Target, a bacterial GIY-YIG domain-containing protein: MLMAFYVYIMANRRNGTLYIGSTDDLARRVFEHQSQVRGFTAKYGCTMLVWFERHETRESALIRERRLKEWLRSWKLMLIEESNPDWRDLGSDFLG

Starting binder, a nanobody (VHH): EVQLVESGGGLVQAGGSLRLSCVASGITSFFDLMAWYRQPPGNERDWVATILRSRTKYADSVKGRFTVSRDNAKNTLYLQMNSLEPEDTATYYCWDPDTKIWGQGTLVTVSS

Predicted complex (target, then binder):
Amino acid sequence: MLMAFYVYIMANRRNGTLYIGSTDDLARRVFEHQSQVRGFTAKYGCTMLVWFERHETRESALIRERRLKEWLRSWKLMLIEESNPDWRDLGSDFLG
Amino acid sequence: EVQLVESGGGLVQAGGSLRLSCVASGITSFFDLMAWYRQPPGNERDWVATILRSRTKYADSVKGRFTVSRDNAKNTLYLQMNSLEPEDTATYYCWDPDTKIWGQGTLVTVSS
Repeated sequence: MLMAFYVYIMANRRNGTLYIGSTDDLARRVFEHQSQVRGFTAKYGCTMLVWFERHETRESALIRERRLKEWLRSWKLMLIEESNPDWRDLGSDFLG
Repeated sequence: EVQLVESGGGLVQAGGSLRLSCVASGITSFFDLMAWYRQPPGNERDWVATILRSRTKYADSVKGRFTVSRDNAKNTLYLQMNSLEPEDTATYYCWDPDTKIWGQGTLVTVSS
């Protein structure tokens, strides 16, 4: 059985507020962010999945998540826009 | 362990060009985000340029004159410096933000 881990970035809009996390179930985690009534994503409306990256191990994903959280905002924006220049909500591919 | 080694510095006349190299060694997954900084004599290190995969950004003072690039197969980061001015005189460093490793630096002296 192949295990996959993900590091991801949620946003509330283009060039907006960012939330960074990691998970072993990206579709469920995106749904949870969209359904929260309290917490960071509820407060700022970070419901769009704008970037993600697959990792083969949990440790690799956790290290990447920690490093991305330490990045300057401008670096995070560069990362998103490199693969997703239109800030498309990538979560629609999982939720149908 | 990641090590960064800069080279290509030297003495050059104003208006001239130099290309700096930064060779990374050790175990890295890939150079995702790298930067160039410079430290003029007697001053703090100033940001020069950042490269993230295919995207680049430059300090206003070097835009149009400097170009950063990299060869991921060789673990080498480049800084092409054109139209050099005396104000570009500095020790130039490459930097890996994820590991927080600096290179040893390479001195660029631009004379009038």

The site was largely helical, with a hydrophobic patch of target Trp71, Leu72, Trp75, Met78 and Leu79. Arg64, Arg67 and Glu70 flanked one side, and Glu81 and Glu82 the other. Residues are numbered sequentially along each chain, not by an antibody scheme, and all substitutions are in the binder. Every structure and binding effect here was computed, not measured in a laboratory.

## Trial 1

The substitutions were L33W, S54R, K57I and D98G. Leu33 in CDR1 had packed against target Trp71 and Trp75. In CDR2, Ser54 had grazed target Glu82 and Lys57 had rested on Met78. Asp98 in CDR3 had contacted target Arg67 and hydrogen-bonded to Trp71.

The set was predicted to weaken binding greatly, and no reliable pose emerged. A bulky indole may have crowded the target's tryptophans.

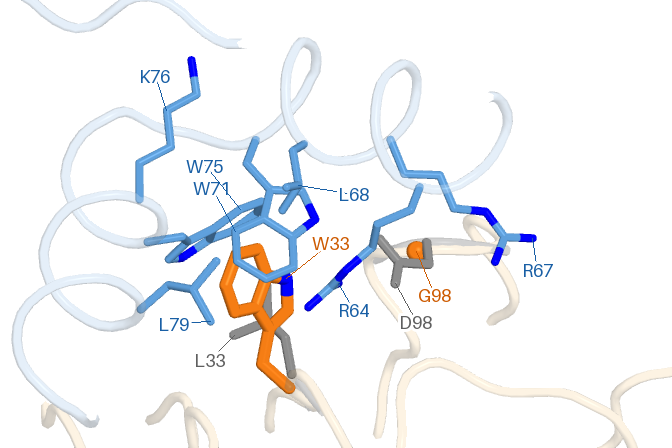
L33W and D98G on the earlier design's pose near target Arg67, Trp71 and Trp75, with old side chains gray, new ones orange and target residues blue. In every panel, a dashed line is a polar contact in that particular model; the description keeps to bonds found in a majority of the models.

## Trial 2

K57L, D98E and K100R replaced the lysine on target Met78, the aspartate beside Arg67 and Trp71, and a CDR3 lysine salt-bridged to Glu70.

Together they were expected to enhance affinity, and this became the best design so far. Arg100 kept the bridge and added packing on target Arg67, with which Glu98 formed a backbone hydrogen bond. Leu57 made only light contacts. Binder Ala35 and Thr50 gained contact with target Trp75, although Leu52 lost Trp71 and binder Arg53 lost its bridge to target Glu53. Longer side chains with unchanged charges may have fitted the charged flank better.

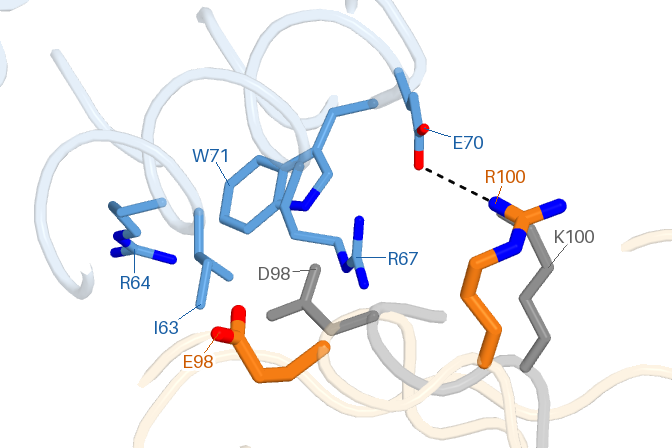
D98E and K100R near target Arg64, Arg67, Glu70 and Trp71.

## Trial 3

L52M, R55K, T56A and L57V all fell in CDR2. Leu52 had packed on target Met78 and Leu79, and Arg55 had lain against Met78, Glu81 and Glu82, salt-bridging Glu81. Thr56 and Leu57 had brushed Met78.

Binding was predicted to diminish sharply, with the binder's placement uncertain. The substitutions were chemically mild, so side-chain shape may have mattered.

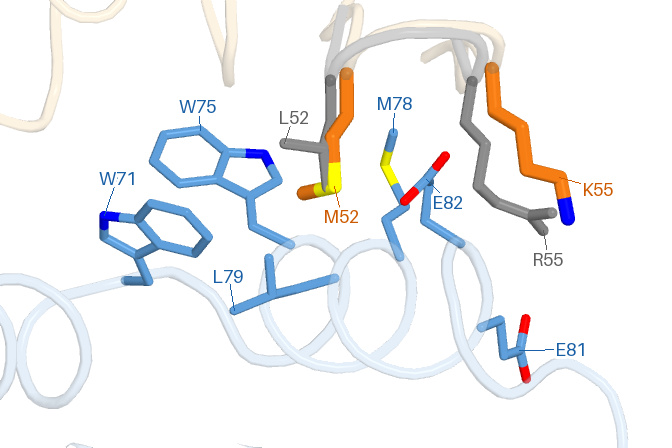
L52M and R55K near target Met78, Leu79, Glu81 and Glu82.

## Trial 4

D32I, L33E, A35G and L52Y altered the aspartate paired with target Arg64 and three residues on the hydrophobic patch.

This variant was far inferior by the score and had no dependable pose. Removing a salt-bridging acid while placing a charge against tryptophan rings probably suited neither surface.

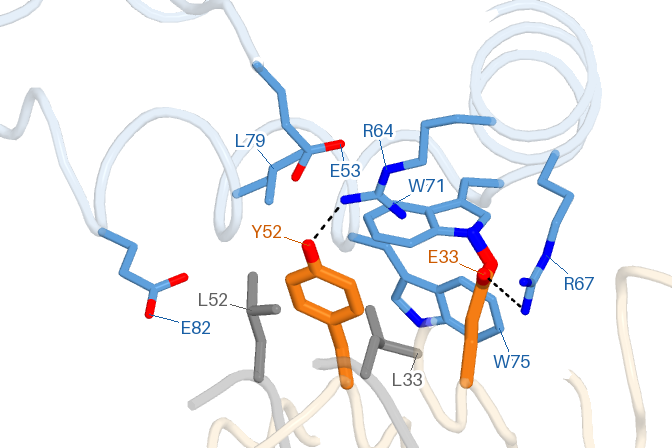
L52Y and L33E near target Trp71, Trp75 and Leu79.

## Trial 5

Next came D32N, E98L, T99N and R100E. Asp32 had paired with target Arg64, Glu98 had contacted Arg67, and Arg100 had bridged to Glu70. Thr99 had lacked a steady partner.

The combination was predicted to destabilize the complex severely, leaving its geometry unresolved. Plausibly, it lost two acids near the target's arginines and set a new one against Glu70.

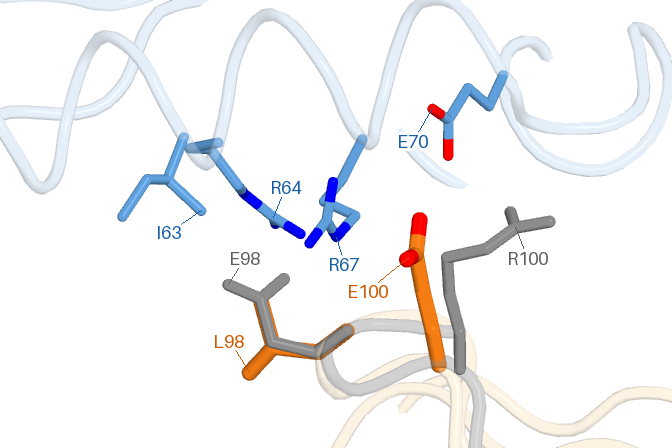
E98L and R100E on the earlier pose near target Arg64, Arg67 and Glu70.

## Trial 6

L33W and A35H enlarged two residues touching target Trp75, while T56A shortened one at the edge of Met78.

A large reduction in affinity was expected, and the binder found no convincing position. There may have been too little room for two new rings beside Trp75.

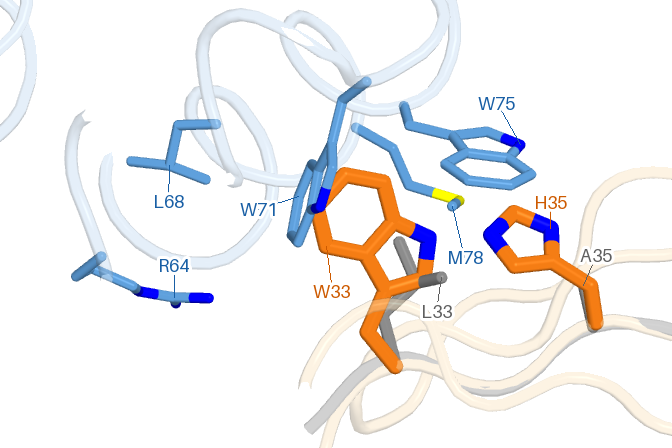
L33W and A35H on the earlier pose near target Trp71 and Trp75.

## Trial 7

L33E, R55E and W95F changed the leucine on the target's tryptophans, the arginine paired with Glu81, and a CDR3 tryptophan that had contacted Trp75.

These were predicted to weaken binding drastically. No trustworthy contacts could be read, but Glu55 would probably repel target Glu81 and Glu82, and Glu33 would be poorly solvated against the rings.

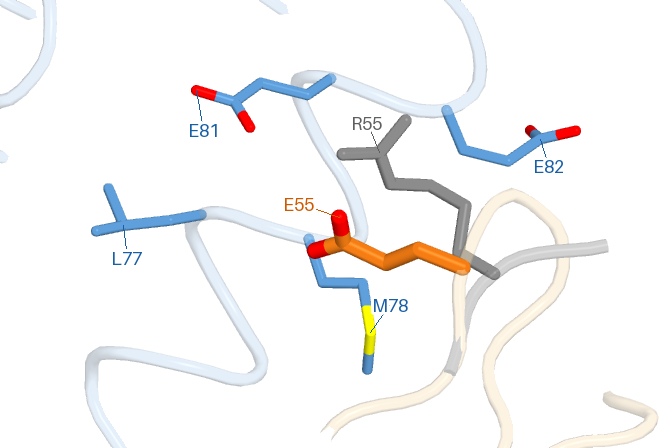
R55E on the earlier pose near target Met78, Glu81 and Glu82.

## Trial 8

L33F, T50A, L52I and P97L reshaped the residues facing the hydrophobic patch. Thr50 had hydrogen-bonded to target Trp75 and packed on it and Met78, and Pro97 had also rested on Trp75.

By the score, the result was greatly inferior, with no settled pose. All the replacements were nonpolar, suggesting that hydrophobicity could not make up for altered shape or the missing hydroxyl.

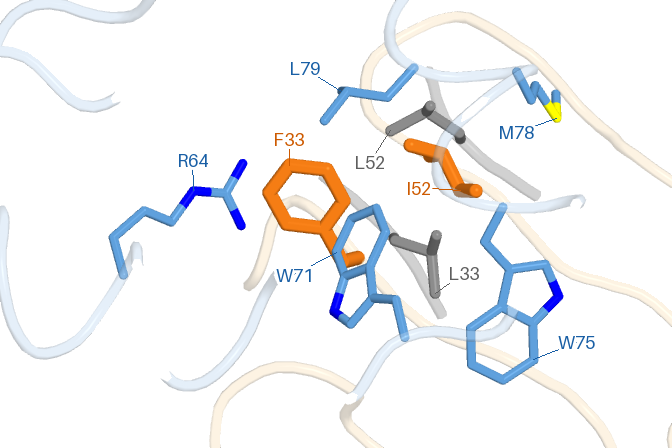
L52I and L33F near target Trp71, Trp75, Met78 and Leu79.

## Trial 9

L33D replaced the leucine on target Trp71 and Trp75, while S54Y and T56I enlarged residues that had skimmed Glu82 and Met78.

The complex was predicted to be strongly destabilized and could not be modelled reliably. Burying aspartate against aromatic rings was one likely cost, though the added CDR2 bulk may have contributed.

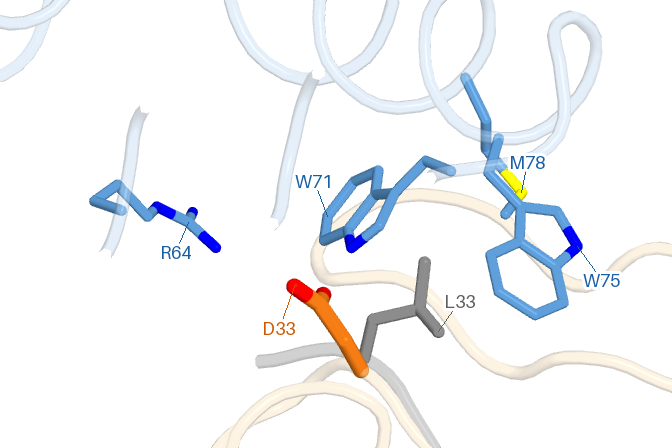
L33D on the earlier pose near target Trp71 and Trp75.

## Trial 10

The substitutions were R53H, S54T, T56A and R100L. Arg53 and Arg100 had formed salt bridges with target Glu82 and Glu70, respectively, whereas Ser54 and Thr56 had been peripheral.

Affinity was expected to stay about the same, and the trial 2 design was kept. His53 hydrogen-bonded to target Glu82, and Leu100 still packed on Arg67 but lost the Glu70 bridge. Binder Leu52 and Leu57 gained packing, while Thr50 and Arg55 lost some. The retained and new contacts may have offset the two missing bridges.

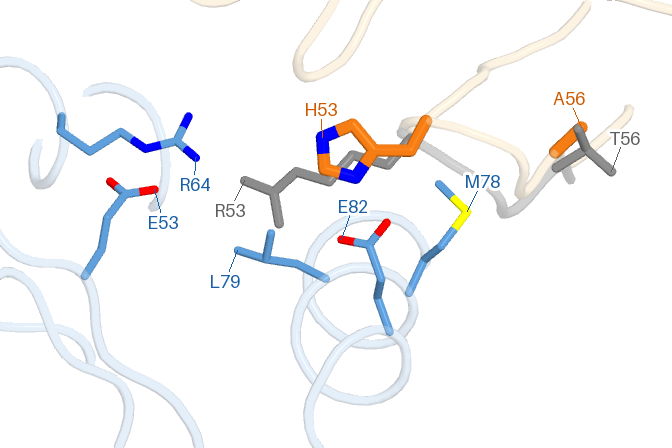
R53H and T56A near target Met78 and Glu82.

## Trial 11

L52V, S54L, R55Y and L57D altered the CDR2 face that had covered target Met78, Leu79, Glu81 and Glu82.

A steep drop in binding was predicted, with no credible arrangement of the partners. Valine may have underfilled the space left by Leu52, and tyrosine could not salt-bridge target Glu81.

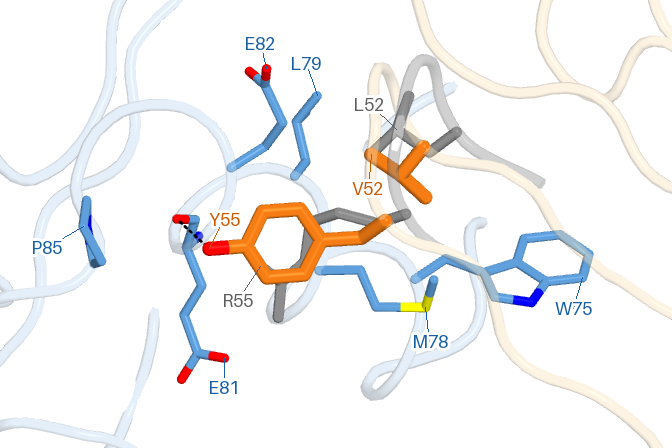
R55Y and L52V near target Met78, Leu79, Glu81 and Glu82.

## Trial 12

L33V, A35M and P97K changed three residues around target Trp75, and R100D replaced the partner of Glu70.

The set was expected to reduce affinity greatly and yielded no firm pose. Disturbed packing around Trp75 and repulsion between binder Asp100 and target Glu70 were both plausible causes.

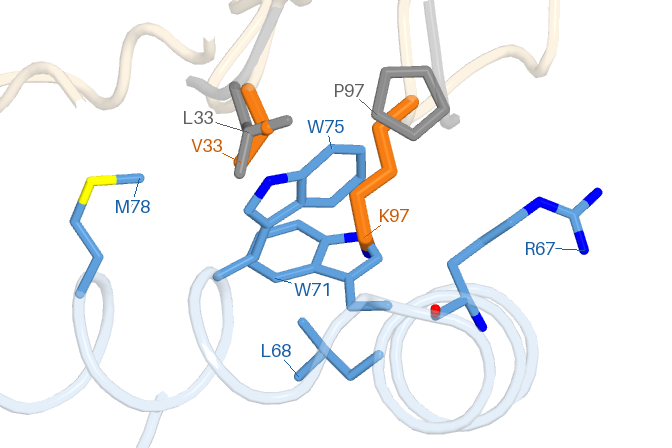
P97K and L33V on the earlier pose near target Trp71 and Trp75.

## Trial 13

S29N, F30P and F31D replaced CDR1 residues with no steady target contact. R53K changed the arginine bridged to target Glu82.

The four were predicted to boost binding, giving a new best design so far. Lys53 preserved the bridge, binder Leu57 now packed on target Met78, and Glu98 in this design paired with Arg64. The new CDR1 residues still made no steady contact, so direct interactions did not readily explain the gain; they may have influenced the loop's shape.

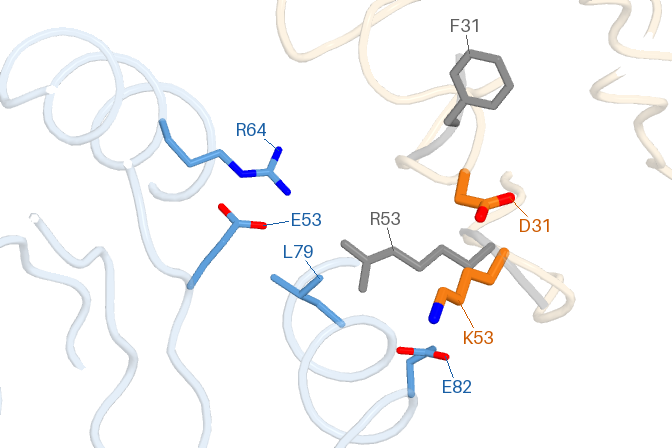
R53K and F31D near target Arg64 and Glu82.

## Trial 14

T50P and L52P replaced residues that had covered target Trp75, Met78 and Leu79 between them. E98R reversed the charge paired with target Arg64.

Binding was predicted to weaken profoundly, and the pose became indeterminate. Two prolines could have distorted CDR2, while Arg98 would have faced the target's own arginines.

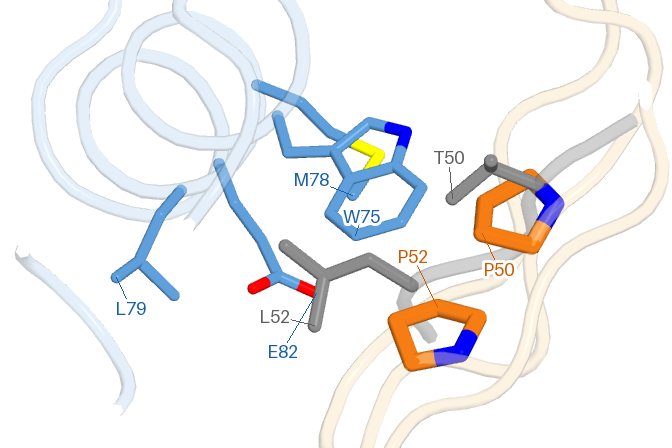
T50P and L52P near target Trp75, Met78 and Leu79.

## Trial 15

L33M, R55H and E98Q replaced the leucine on the target's tryptophans and the salt-bridge partners of Glu81 and Arg64.

The variant was inferior by the score. Met33 kept both tryptophan contacts, and binder Leu52 gained one with target Glu82. His55 stayed on target Met78 and Glu82 but lost Glu81, while Gln98 exchanged the Arg64 bridge for a hydrogen bond. Losing those two charge pairs was the likeliest cost.

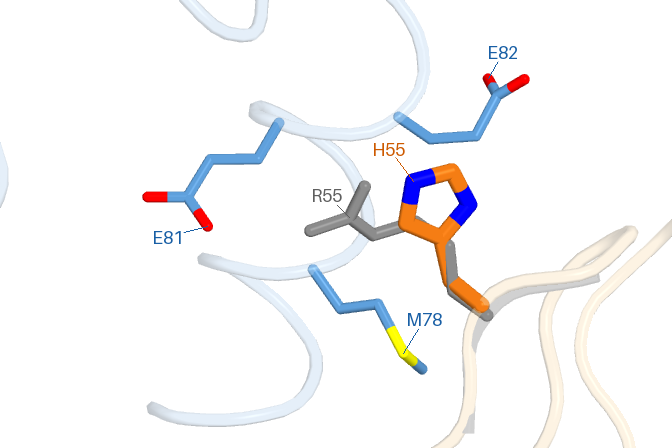
R55H near target Met78, Glu81 and Glu82.

## Trial 16

The substitutions were R55Y, L57N, W95Q and E98N. Arg55 and Glu98 had bridged to target Glu81 and Arg64, Leu57 had packed on Ser74 and Met78, and Trp95 had only grazed Trp75.

They were expected to reduce affinity substantially, and no clear pose remained. Removing both bridges along with hydrophobic surface probably left too little to anchor the binder.

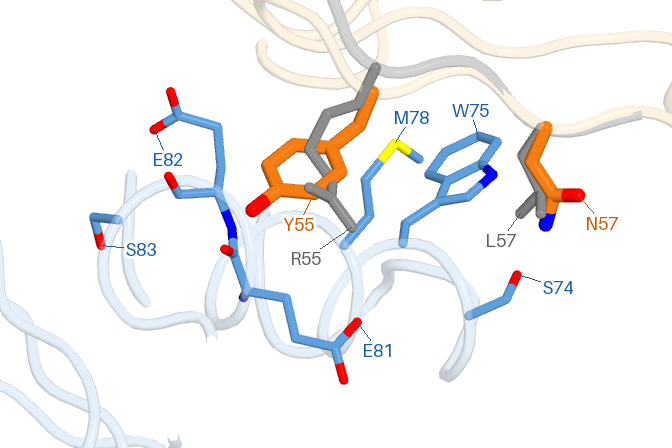
R55Y and L57N on the earlier pose near target Ser74, Met78 and Glu81.

## The final design

The best overall design came from trial 13: EVQLVESGGGLVQAGGSLRLSCVASGITNPDDLMAWYRQPPGNERDWVATILKSRTLYADSVKGRFTVSRDNAKNTLYLQMNSLEPEDTATYYCWDPETRIWGQGTLVTVSS

It carried K57L, D98E and K100R from trial 2, plus S29N, F30P, F31D and R53K. It was far superior to the start by the score, with a confidently predicted interface.

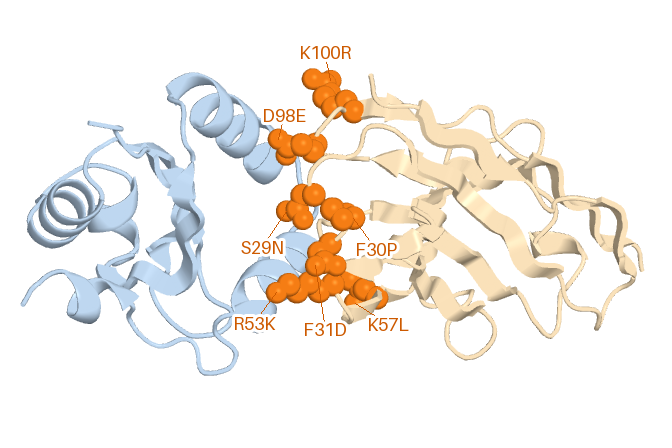
The final complex, with the target pale blue, the binder pale orange and side chains differing from the start as orange spheres.

Because substitutions always came in groups, preferences at individual positions remained inferences. The predictions favored a close-fitting, mostly nonpolar surface over the target's hydrophobic patch. Binder Leu33, small Ala35, Pro97 and framework Tyr37 and Trp47 surrounded target Trp75, with Thr50 supplying a hydrogen bond. Leu52 and Leu57 covered target Met78. Every variant that changed Leu33 or Leu52 fared worse, although methionine at 33 preserved the contacts.

Around this core, the predictions favored complementary charges: acidic Asp32 and Glu98 toward target Arg64, and basic Arg55 toward Glu81. Lys53 and Arg100 paired with target Glu82 and Glu70 but seemed more adaptable, since a variant with histidine and leucine there held level. The predictions disfavored designs with larger rings or charges against the target's tryptophans, prolines at 50 and 52, or reversed charges at 55, 98 and 100.